# Substitutions in an antibody Fv designed against a Bacillaceae SH3 domain-containing protein

The target is an SH3 domain-containing protein from Bacillaceae.

Target sequence: MANSSRKATVRNKEVCTYARPSKKAIIVKHYDKGVQLTVYPIIKGWYELRPVDVDGIMNTEFIEESEIKFN

Starting Fv, numbered sequentially along each chain: VH: QVQLVQSGAEVKKPGASVKVSCKASGYTFTSRLMHWVRQAPGQGLEWMGWISFNRGTTNFAQIFQGRVTLTRDTSISTAYMDLNRLKSDDTAVYYCARLPDLIGGTSVEAMGVWGAGTTVTVSS VL: DIQMTQSPSSLSASVGDRVTITCQASQDVLDFVNWYQQQPGKAPKLLIYDASNLFTGVPSRFSGSGSGTDFTFTISSLQPEDIGTYYCQQDLDDDTFGGGTKLEIK

Folding the sequences together gives this model.
């Protein structure tokens, strides 16, 4: 598992995360503009959010690159 | 390339309502927020609210809460702003504005595309 | 609503001058501030987005800086066509505008 996390800010209104890196996937959560996230690269155009977990391998939320800006 | 074409000038009496339309050329109307901004004669810009195309959700400035309704008809690429209980100080130019297309794969929430404005005059 | 306090309210300068306009937000808006120009009788147009990014087609003499609550807009060398009113606007929460700065050329 890569350790190259990045700090990012939600840059748009009406942002959500998905259960897979696809806009056709189930929406997991909605985020307000300005919210700070820690994100990990996964595939082109998509980042994952990882909650702190004992396993450290849970991939629960995916966000489009266009919806964030890096700090 | 994207144009916002607004309906014509309106003259209204106090207590009436007005409905201003904003037609977007092209397919991009359906992807982003549409803002409404007004400007009274000799005054600055005043944000009124936005409507989200995808969810149909809206957000309004506090002073317009309960008086303004924003809607859209995606079949004709048109957004609408309804303002009721008009007062003389509602006399203004009403603009629609939307976000520009993506810049390098990154969205921009600034108002990059503006209509020409619709003059609404409220007088007794 | 987040308040944007813009100054000065009006400004007179000569061609070639450096022009500076400021905005102060009533709370931290990160870098989510945009700058617009409105020429007489026309709709506003976007110049700068997210505090410091030049919008497509905008001349490089225009620039912006700042974050948090204090923001600055600069014209490095004023041109005759820059006459108009300039507005800052935050889009973090609501989308409030500053009061505007009317720019006149001596």
């Amino acid at each position: 598992m890569a350790n190259s996390s990045r700090k990012a800010t939600v840059r748009n209104k009406e942002v959500c995360t998905y259960a897979r890196p696809s806009k056709k996937a189930i929406i997991v959560k909605h985020y307000d503009k300005g919210v700070q996230l820690t994100v990990y690269p996964i595939i082109k155009g998509w980042y994952e959010l990882r909650p702190v977990d004992v396993d450290g391998i849970m991939n629960t939320e995916f966000i489009e690159e266009s919806e964030i800006k890096f700090n | 390339q994207v144009q916002l074409v607004q309906s014509g000038a309106e003259v209204k009496k106090p207590g009436a309502s007005v409905k201003v339309s904003c037609k977007a050329s092209g397919y991009t109307f359906t992807s982003r927020l549409m803002h409404w901004v007004r400007q009274a004669p000799g005054q600055g810009l005043e944000w009124m609210g936005w409507i989200s195309f995808n969810r149909g959700t809206t957000n309004f400035a506090q002073i317009f809460q309960g008086r303004v309704t924003l809607t859209r008809d995606t079949s004709i690429s048109t957004a609408y702003m309804d303002l009721n209980r008009l007062k003389s100080d509602d006399t203004a130019v009403y603009y629609c504005a939307r976000l520009p297309d993506l810049i390098g794969g990154t969205s921009v929430e600034a108002m990059g595309v503006w209509g020409a404005g619709t003059t609404v005059t409220v007088s007794s | 609503d987040i308040q944007m306090t813009q100054s000065p309210s009006s400004l007179s300068a000569s061609v070639g001058d450096r022009v500076t306009i400021t905005c102060q937000a009533s709370q931290d808006v990160l870098d989510f501030v945009n700058w617009y120009q409105q020429q007489p009788g026309k709709a506003p147009k976007l110049l700068i987005y997210d505090a410091s990014n030049l919008f497509t087609g905008v001349p490089s003499r225009f620039s912006g800086s700042g974050s948090g609550t204090d923001f600055t807009f600069t014209i490095s060398s004023l041109q005759p066509e820059d006459i108009g009113t300039y507005y800052c606007q935050q889009d973090l929460d609501d989308d409030t505008f500053g009061g505007g700065t009317k720019l006149e050329i001596k």

All structures and binding effects described here are computed, not measured.

## 1. VL p.Asp93Lys

With p.Asp93Lys in CDR-L3, predicted binding is stronger than for the starting Fv. Both residues hydrogen-bond to target Lys13 through their backbone, so the contacts do not explain the gain. This design becomes the template, the best so far, on which further substitutions are made and judged.

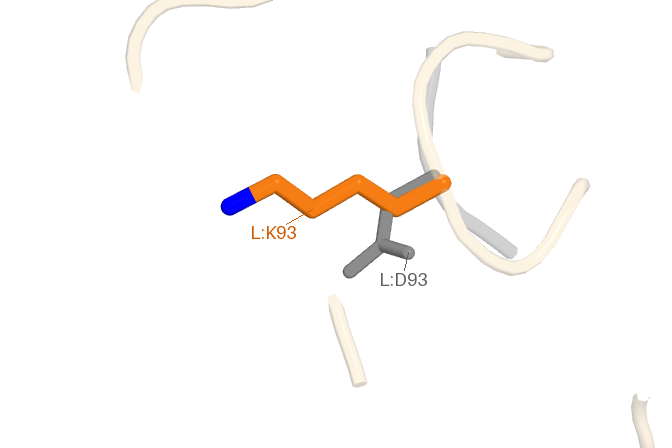
VL p.Asp93Lys is shown with the old side chain gray and the new one orange; target residues, blue in close-ups, are too distant to appear here. Here and below, any dashes link polar atoms that lie close in one sampled model; the text counts only contacts that most of the models share.

## 2. VH p.Arg55Ser

The CDR-H2 substitution p.Arg55Ser leaves predicted binding essentially unchanged, and the template stands. A salt bridge to target Glu14 becomes a hydrogen bond, and VH Ser52 switches from packing against Glu14 to hydrogen-bonding with it. These bonds may compensate for the lost charge pair.

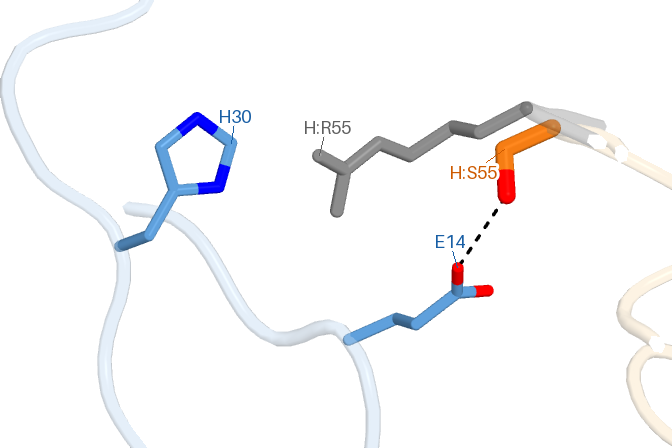
VH p.Arg55Ser is shown with target Glu14 and His30.

## 3. VH p.Val108Thr

The predicted effect of p.Val108Thr in CDR-H3 is neutral, and it is not retained. Neither valine nor its similarly sized polar counterpart contacts the target consistently. Nearby interactions shift without net benefit: VH Ser107 trades a hydrogen bond to target Asn12 for one to Arg11, and VL Asp50 loses its salt bridge to that arginine.

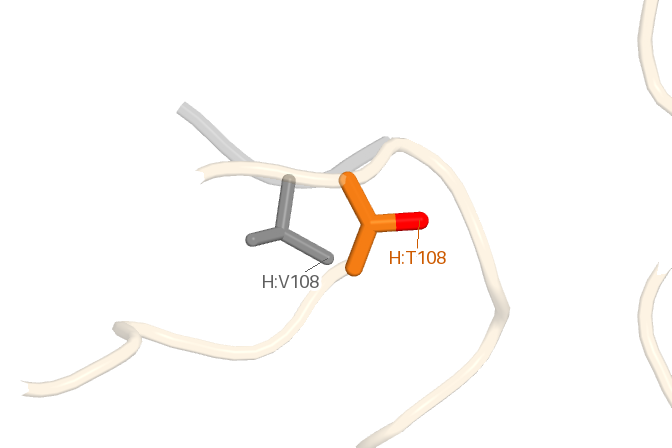
VH p.Val108Thr is shown, with no target residue near enough to draw.

## 4. VH p.Leu33Ala

Predicted binding is reduced by p.Leu33Ala in CDR-H1. Leucine rests against target Lys13, whereas alanine falls short, and the backbone hydrogen bonds from VL Asp91 and Lys93 to that lysine also disappear. Leucine, which is kept, may hold the flexible lysine in position for CDR-L3.

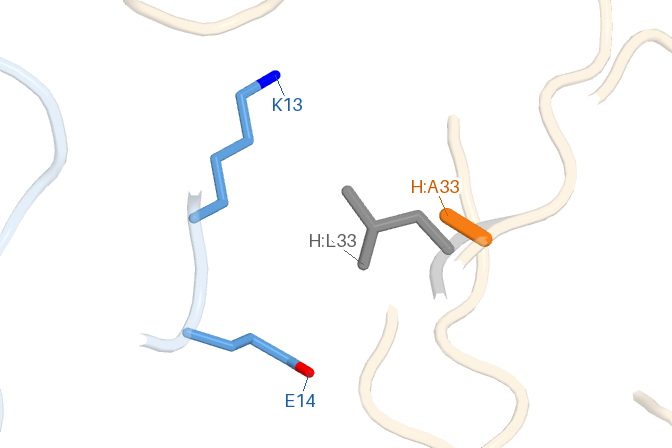
VH p.Leu33Ala appears beside target Lys13 and Glu14.

## 5. VL p.Asp95Leu

In CDR-L3, p.Asp95Leu has a negative predicted effect and is set aside. Aspartate forms a salt bridge with target Lys13; leucine only grazes it, and the VL Lys93 backbone bond to it is lost. A hydrocarbon side chain is probably a poor partner for the lysine's charged tip.

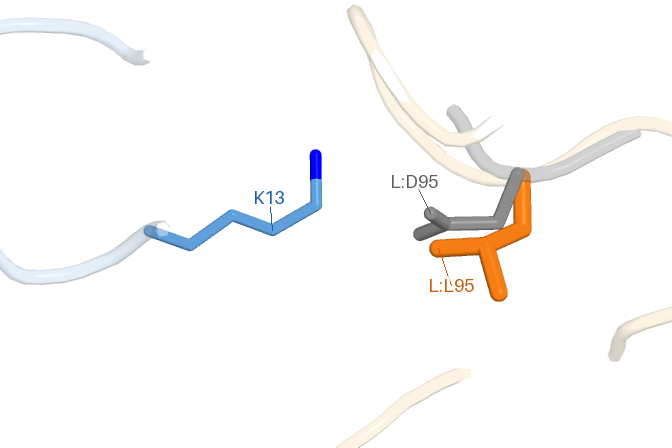
VL p.Asp95Leu is shown with target Lys13.

## 6. VL p.Lys93Asn

Predicted binding is weaker with p.Lys93Asn in CDR-L3, so lysine stays. The backbone hydrogen bond to target Lys13 is lost, and asparagine makes no lasting contact in its place. The side chain here may act indirectly, through the conformation of the loop.

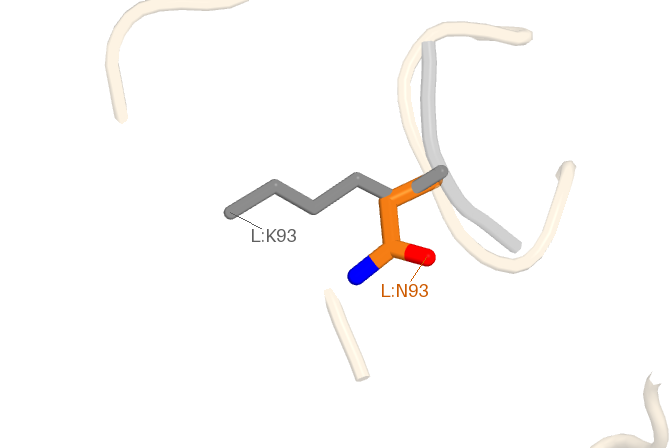
VL p.Lys93Asn is shown without target residues, as none lies close enough.

## 7. VH p.Ser107Phe

After p.Ser107Phe in CDR-H3, predicted binding is about the same, and the template is kept. Serine hydrogen-bonds to target Asn12 and the Ser66 backbone, and through its own backbone to Arg11. Phenylalanine gives up these bonds and lies against target Ser66, a contact that may offset their loss.

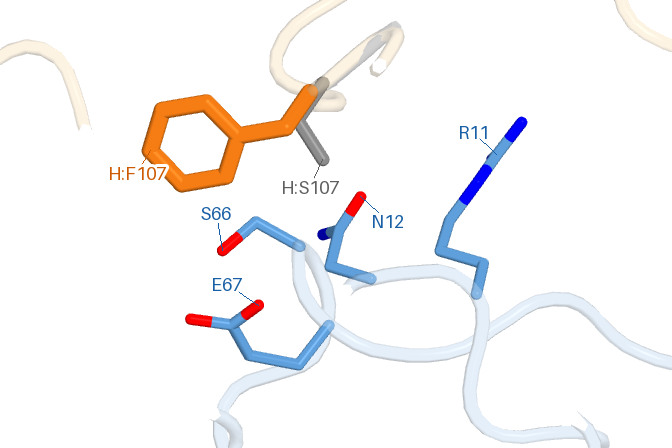
VH p.Ser107Phe appears among target Arg11, Asn12, Ser66 and Glu67.

## 8. VH p.Arg32Ile

The CDR-H1 substitution p.Arg32Ile reduces predicted binding and is dropped. In the template, arginine forms a salt bridge with target Glu67, while the shorter, uncharged isoleucine does not engage the target. Loss of that charge pair is the likely cause.

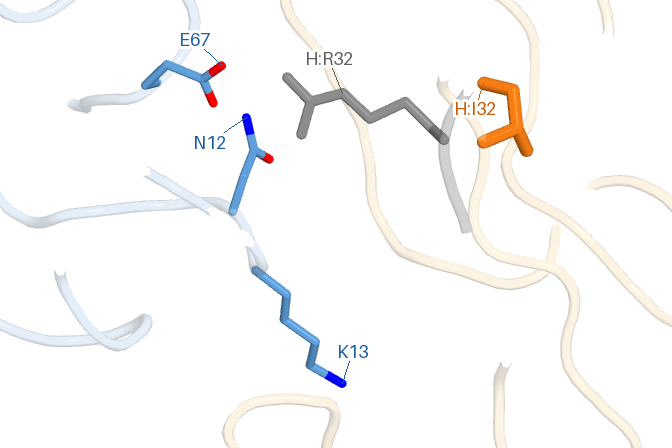
VH p.Arg32Ile is shown with target Asn12, Lys13 and Glu67.

## 9. VL p.Phe32Pro

Predicted binding is much weaker with p.Phe32Pro in CDR-L1, and phenylalanine is retained. Its ring lies against target Thr9, Arg11, Lys33 and Lys69, of which proline reaches only Lys33. The salt bridge from VL Asp50 to target Arg11 also breaks. A broad aromatic face probably suits these long basic side chains, and proline may also distort the loop.

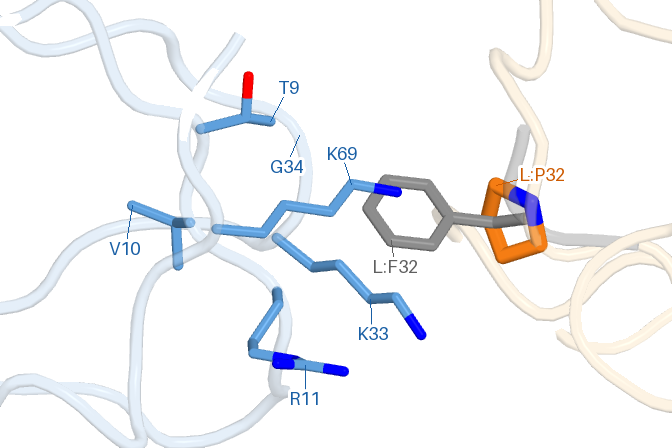
VL p.Phe32Pro is shown with target residues including Thr9, Arg11, Lys33 and Lys69.

## 10. VH p.Thr57Ser

In CDR-H2, p.Thr57Ser makes no appreciable difference to predicted binding and is not adopted. Both residues hydrogen-bond to target Glu14, which suggests that the shared hydroxyl suffices and threonine's methyl group adds little.

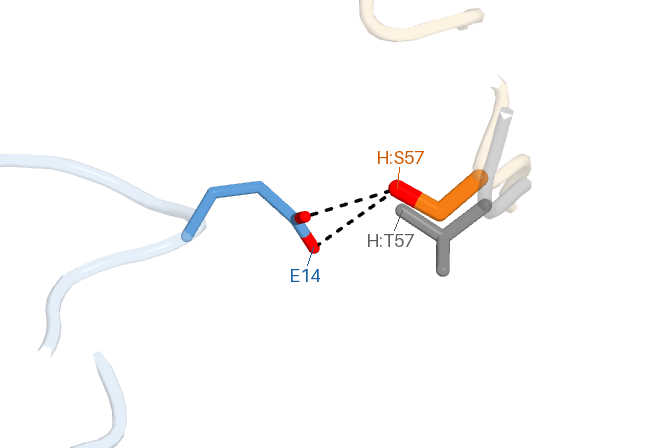
VH p.Thr57Ser appears beside target Glu14.

## 11. VL p.Asp31Tyr

The predicted effect of p.Asp31Tyr in CDR-L1 is strongly negative, so aspartate remains. Its salt bridge to target Lys69 gives way to glancing contacts with Thr9 and Lys69. VL Phe32 also loses contact with target Lys69, and VL Asp91 loses its backbone bond to target Lys13. The missing charge and added bulk may together unsettle the wider VL interface.

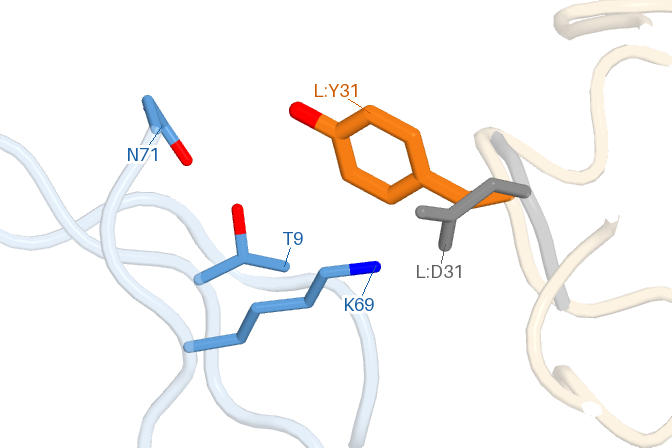
VL p.Asp31Tyr is shown with target Thr9, Lys69 and Asn71.

## 12. VH p.Ser52Asp

With p.Ser52Asp in CDR-H2, predicted binding is reduced, and the template stands. Both residues sit against target Glu14, but aspartate brings a like charge close to it, probably causing repulsion. VH Arg55 gains a hydrogen bond to the Glu14 backbone, while VL Lys93 loses its bond to target Lys13.

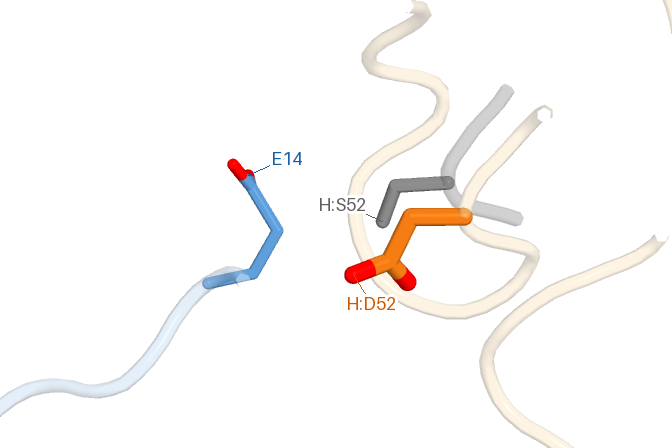
VH p.Ser52Asp appears next to target Glu14.

## 13. VL p.Asp50Tyr

The CDR-L2 substitution p.Asp50Tyr gives weaker predicted binding and is discarded. Aspartate forms salt bridges with target Arg11 and Lys69, whereas tyrosine engages only Arg11, by packing and a hydrogen bond. VH Ser107 also loses its bond to target Asn12. Neutral contacts appear not to replace a negative charge at this basic patch.

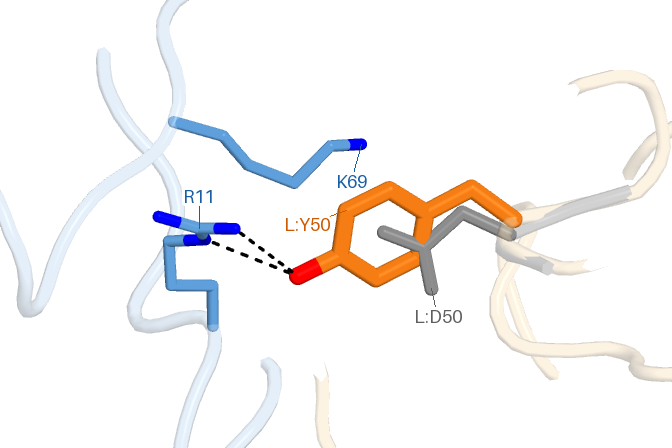
VL p.Asp50Tyr is shown with target Arg11 and Lys69.

## 14. VH p.Arg32Tyr

For p.Arg32Tyr in CDR-H1, the predicted effect is negative, and arginine stays. Tyrosine offers no persistent contact to replace the salt bridge with target Glu67, and VH Ser52 no longer rests against target Glu14. Together with the isoleucine result, this suggests that the position needs positive charge and reach more than bulk.

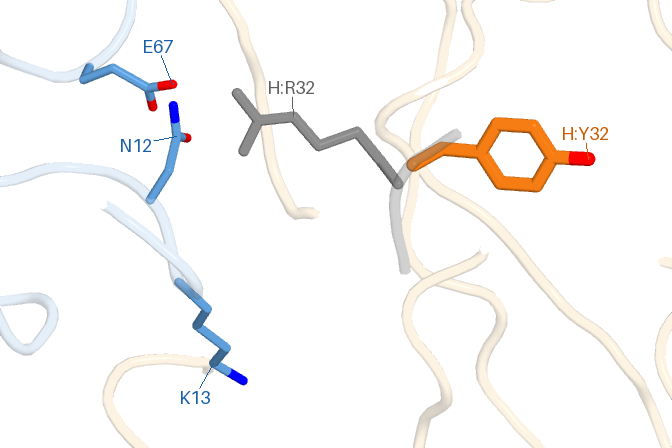
VH p.Arg32Tyr appears with target Asn12, Lys13 and Glu67.

## 15. VH p.Glu109Asp

Predicted binding is improved by p.Glu109Asp in CDR-H3, and this design becomes the template. Aspartate preserves the salt bridge to target Lys33, the hydrogen bond to the Lys13 backbone and the packing against Asn12. It gives up packing against Lys13 but adds a hydrogen bond to Asn12.

Nearby, the VH Ser107 backbone gains hydrogen bonds to target Asn12 and the Ser66 backbone, and VH Arg55 meets target His30. Shortening the acid by one methylene may let the loop settle closer while keeping its charge pair.

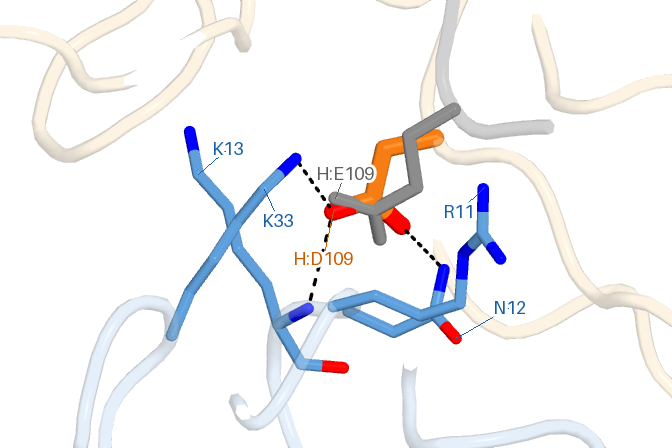
VH p.Glu109Asp is shown with target Arg11, Asn12, Lys13 and Lys33.

## 16. VL p.Asp31Pro

Relative to the new template, p.Asp31Pro in CDR-L1 weakens predicted binding and is not kept. Proline touches target Lys69 but cannot form aspartate's salt bridge, and VL Phe32 loses contact with that lysine. Tyrosine causes these same losses, suggesting that aspartate both pairs with the lysine and positions it against the ring.

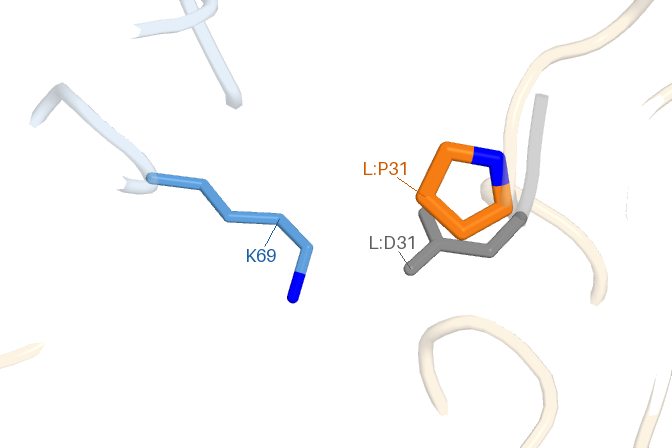
VL p.Asp31Pro appears beside target Lys69.

## 17. VH p.Arg55Lys

Predicted binding is effectively unchanged by p.Arg55Lys in CDR-H2, so the template stands. Arginine forms a salt bridge with target Glu14 and leans against His30; lysine only brushes them, and VH Ser52 loses its packing against Glu14. Since serine is also tolerated, arginine's contacts here seem to contribute little overall.

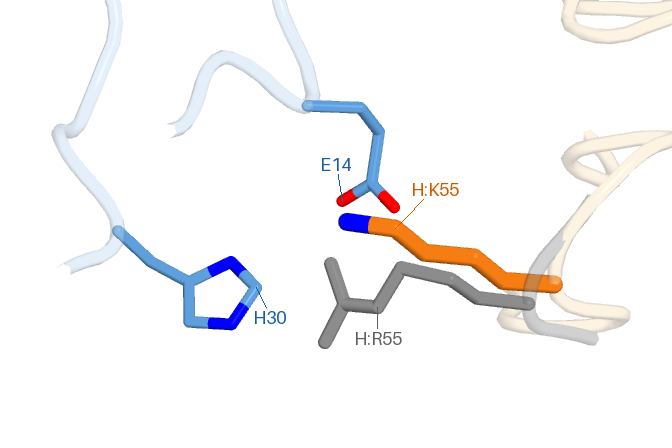
VH p.Arg55Lys is shown with target Glu14 and His30.

## Final design

The best design carries VL p.Asp93Lys / VH p.Glu109Asp. Its predicted binding is much stronger than that of the starting Fv, and its interface is modelled with moderate confidence.

Final sequence: VH: QVQLVQSGAEVKKPGASVKVSCKASGYTFTSRLMHWVRQAPGQGLEWMGWISFNRGTTNFAQIFQGRVTLTRDTSISTAYMDLNRLKSDDTAVYYCARLPDLIGGTSVDAMGVWGAGTTVTVSS VL: DIQMTQSPSSLSASVGDRVTITCQASQDVLDFVNWYQQQPGKAPKLLIYDASNLFTGVPSRFSGSGSGTDFTFTISSLQPEDIGTYYCQQDLKDDTFGGGTKLEIK

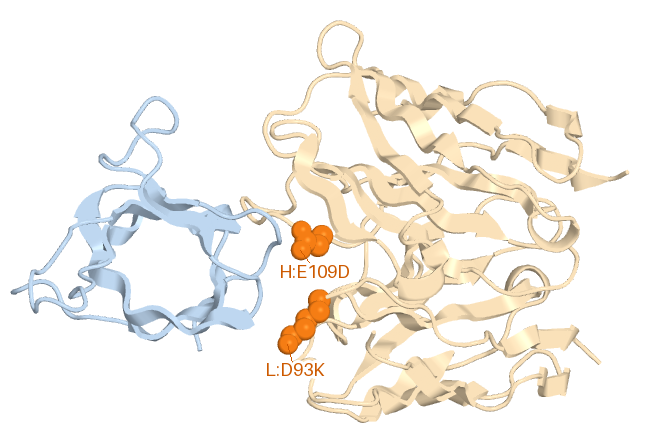
The whole final complex is shown with the target pale blue, the binder pale orange and the side chains that differ from the start as orange spheres.

## What the target wants from a binder

The predictions favor acidic side chains facing the target's basic residues: VL Asp31 at Lys69, VL Asp50 at Arg11, VL Asp95 at Lys13 and VH Asp109 at Lys33. At VH 109, aspartate is preferred to the longer glutamate. Target Glu67 calls for the opposite charge, supplied by VH Arg32.

They also favor nonpolar support for the long basic side chains, with VL Phe32 against target Arg11, Lys33 and Lys69, and VH Leu33 against target Lys13. At VL 93, lysine is preferred to aspartate or asparagine, although its contact is through the backbone. VH Trp50 and VL Asp91 also engage the target but are untested, while VH 55, 57, 107 and 108 tolerate the substitutions tried.

For stronger predicted binding, a design should avoid uncharged replacements at VL 31, 50 and 95 or VH 32, proline in place of the VL Phe32 ring, truncation of VH Leu33, and an acid at VH 52 beside target Glu14.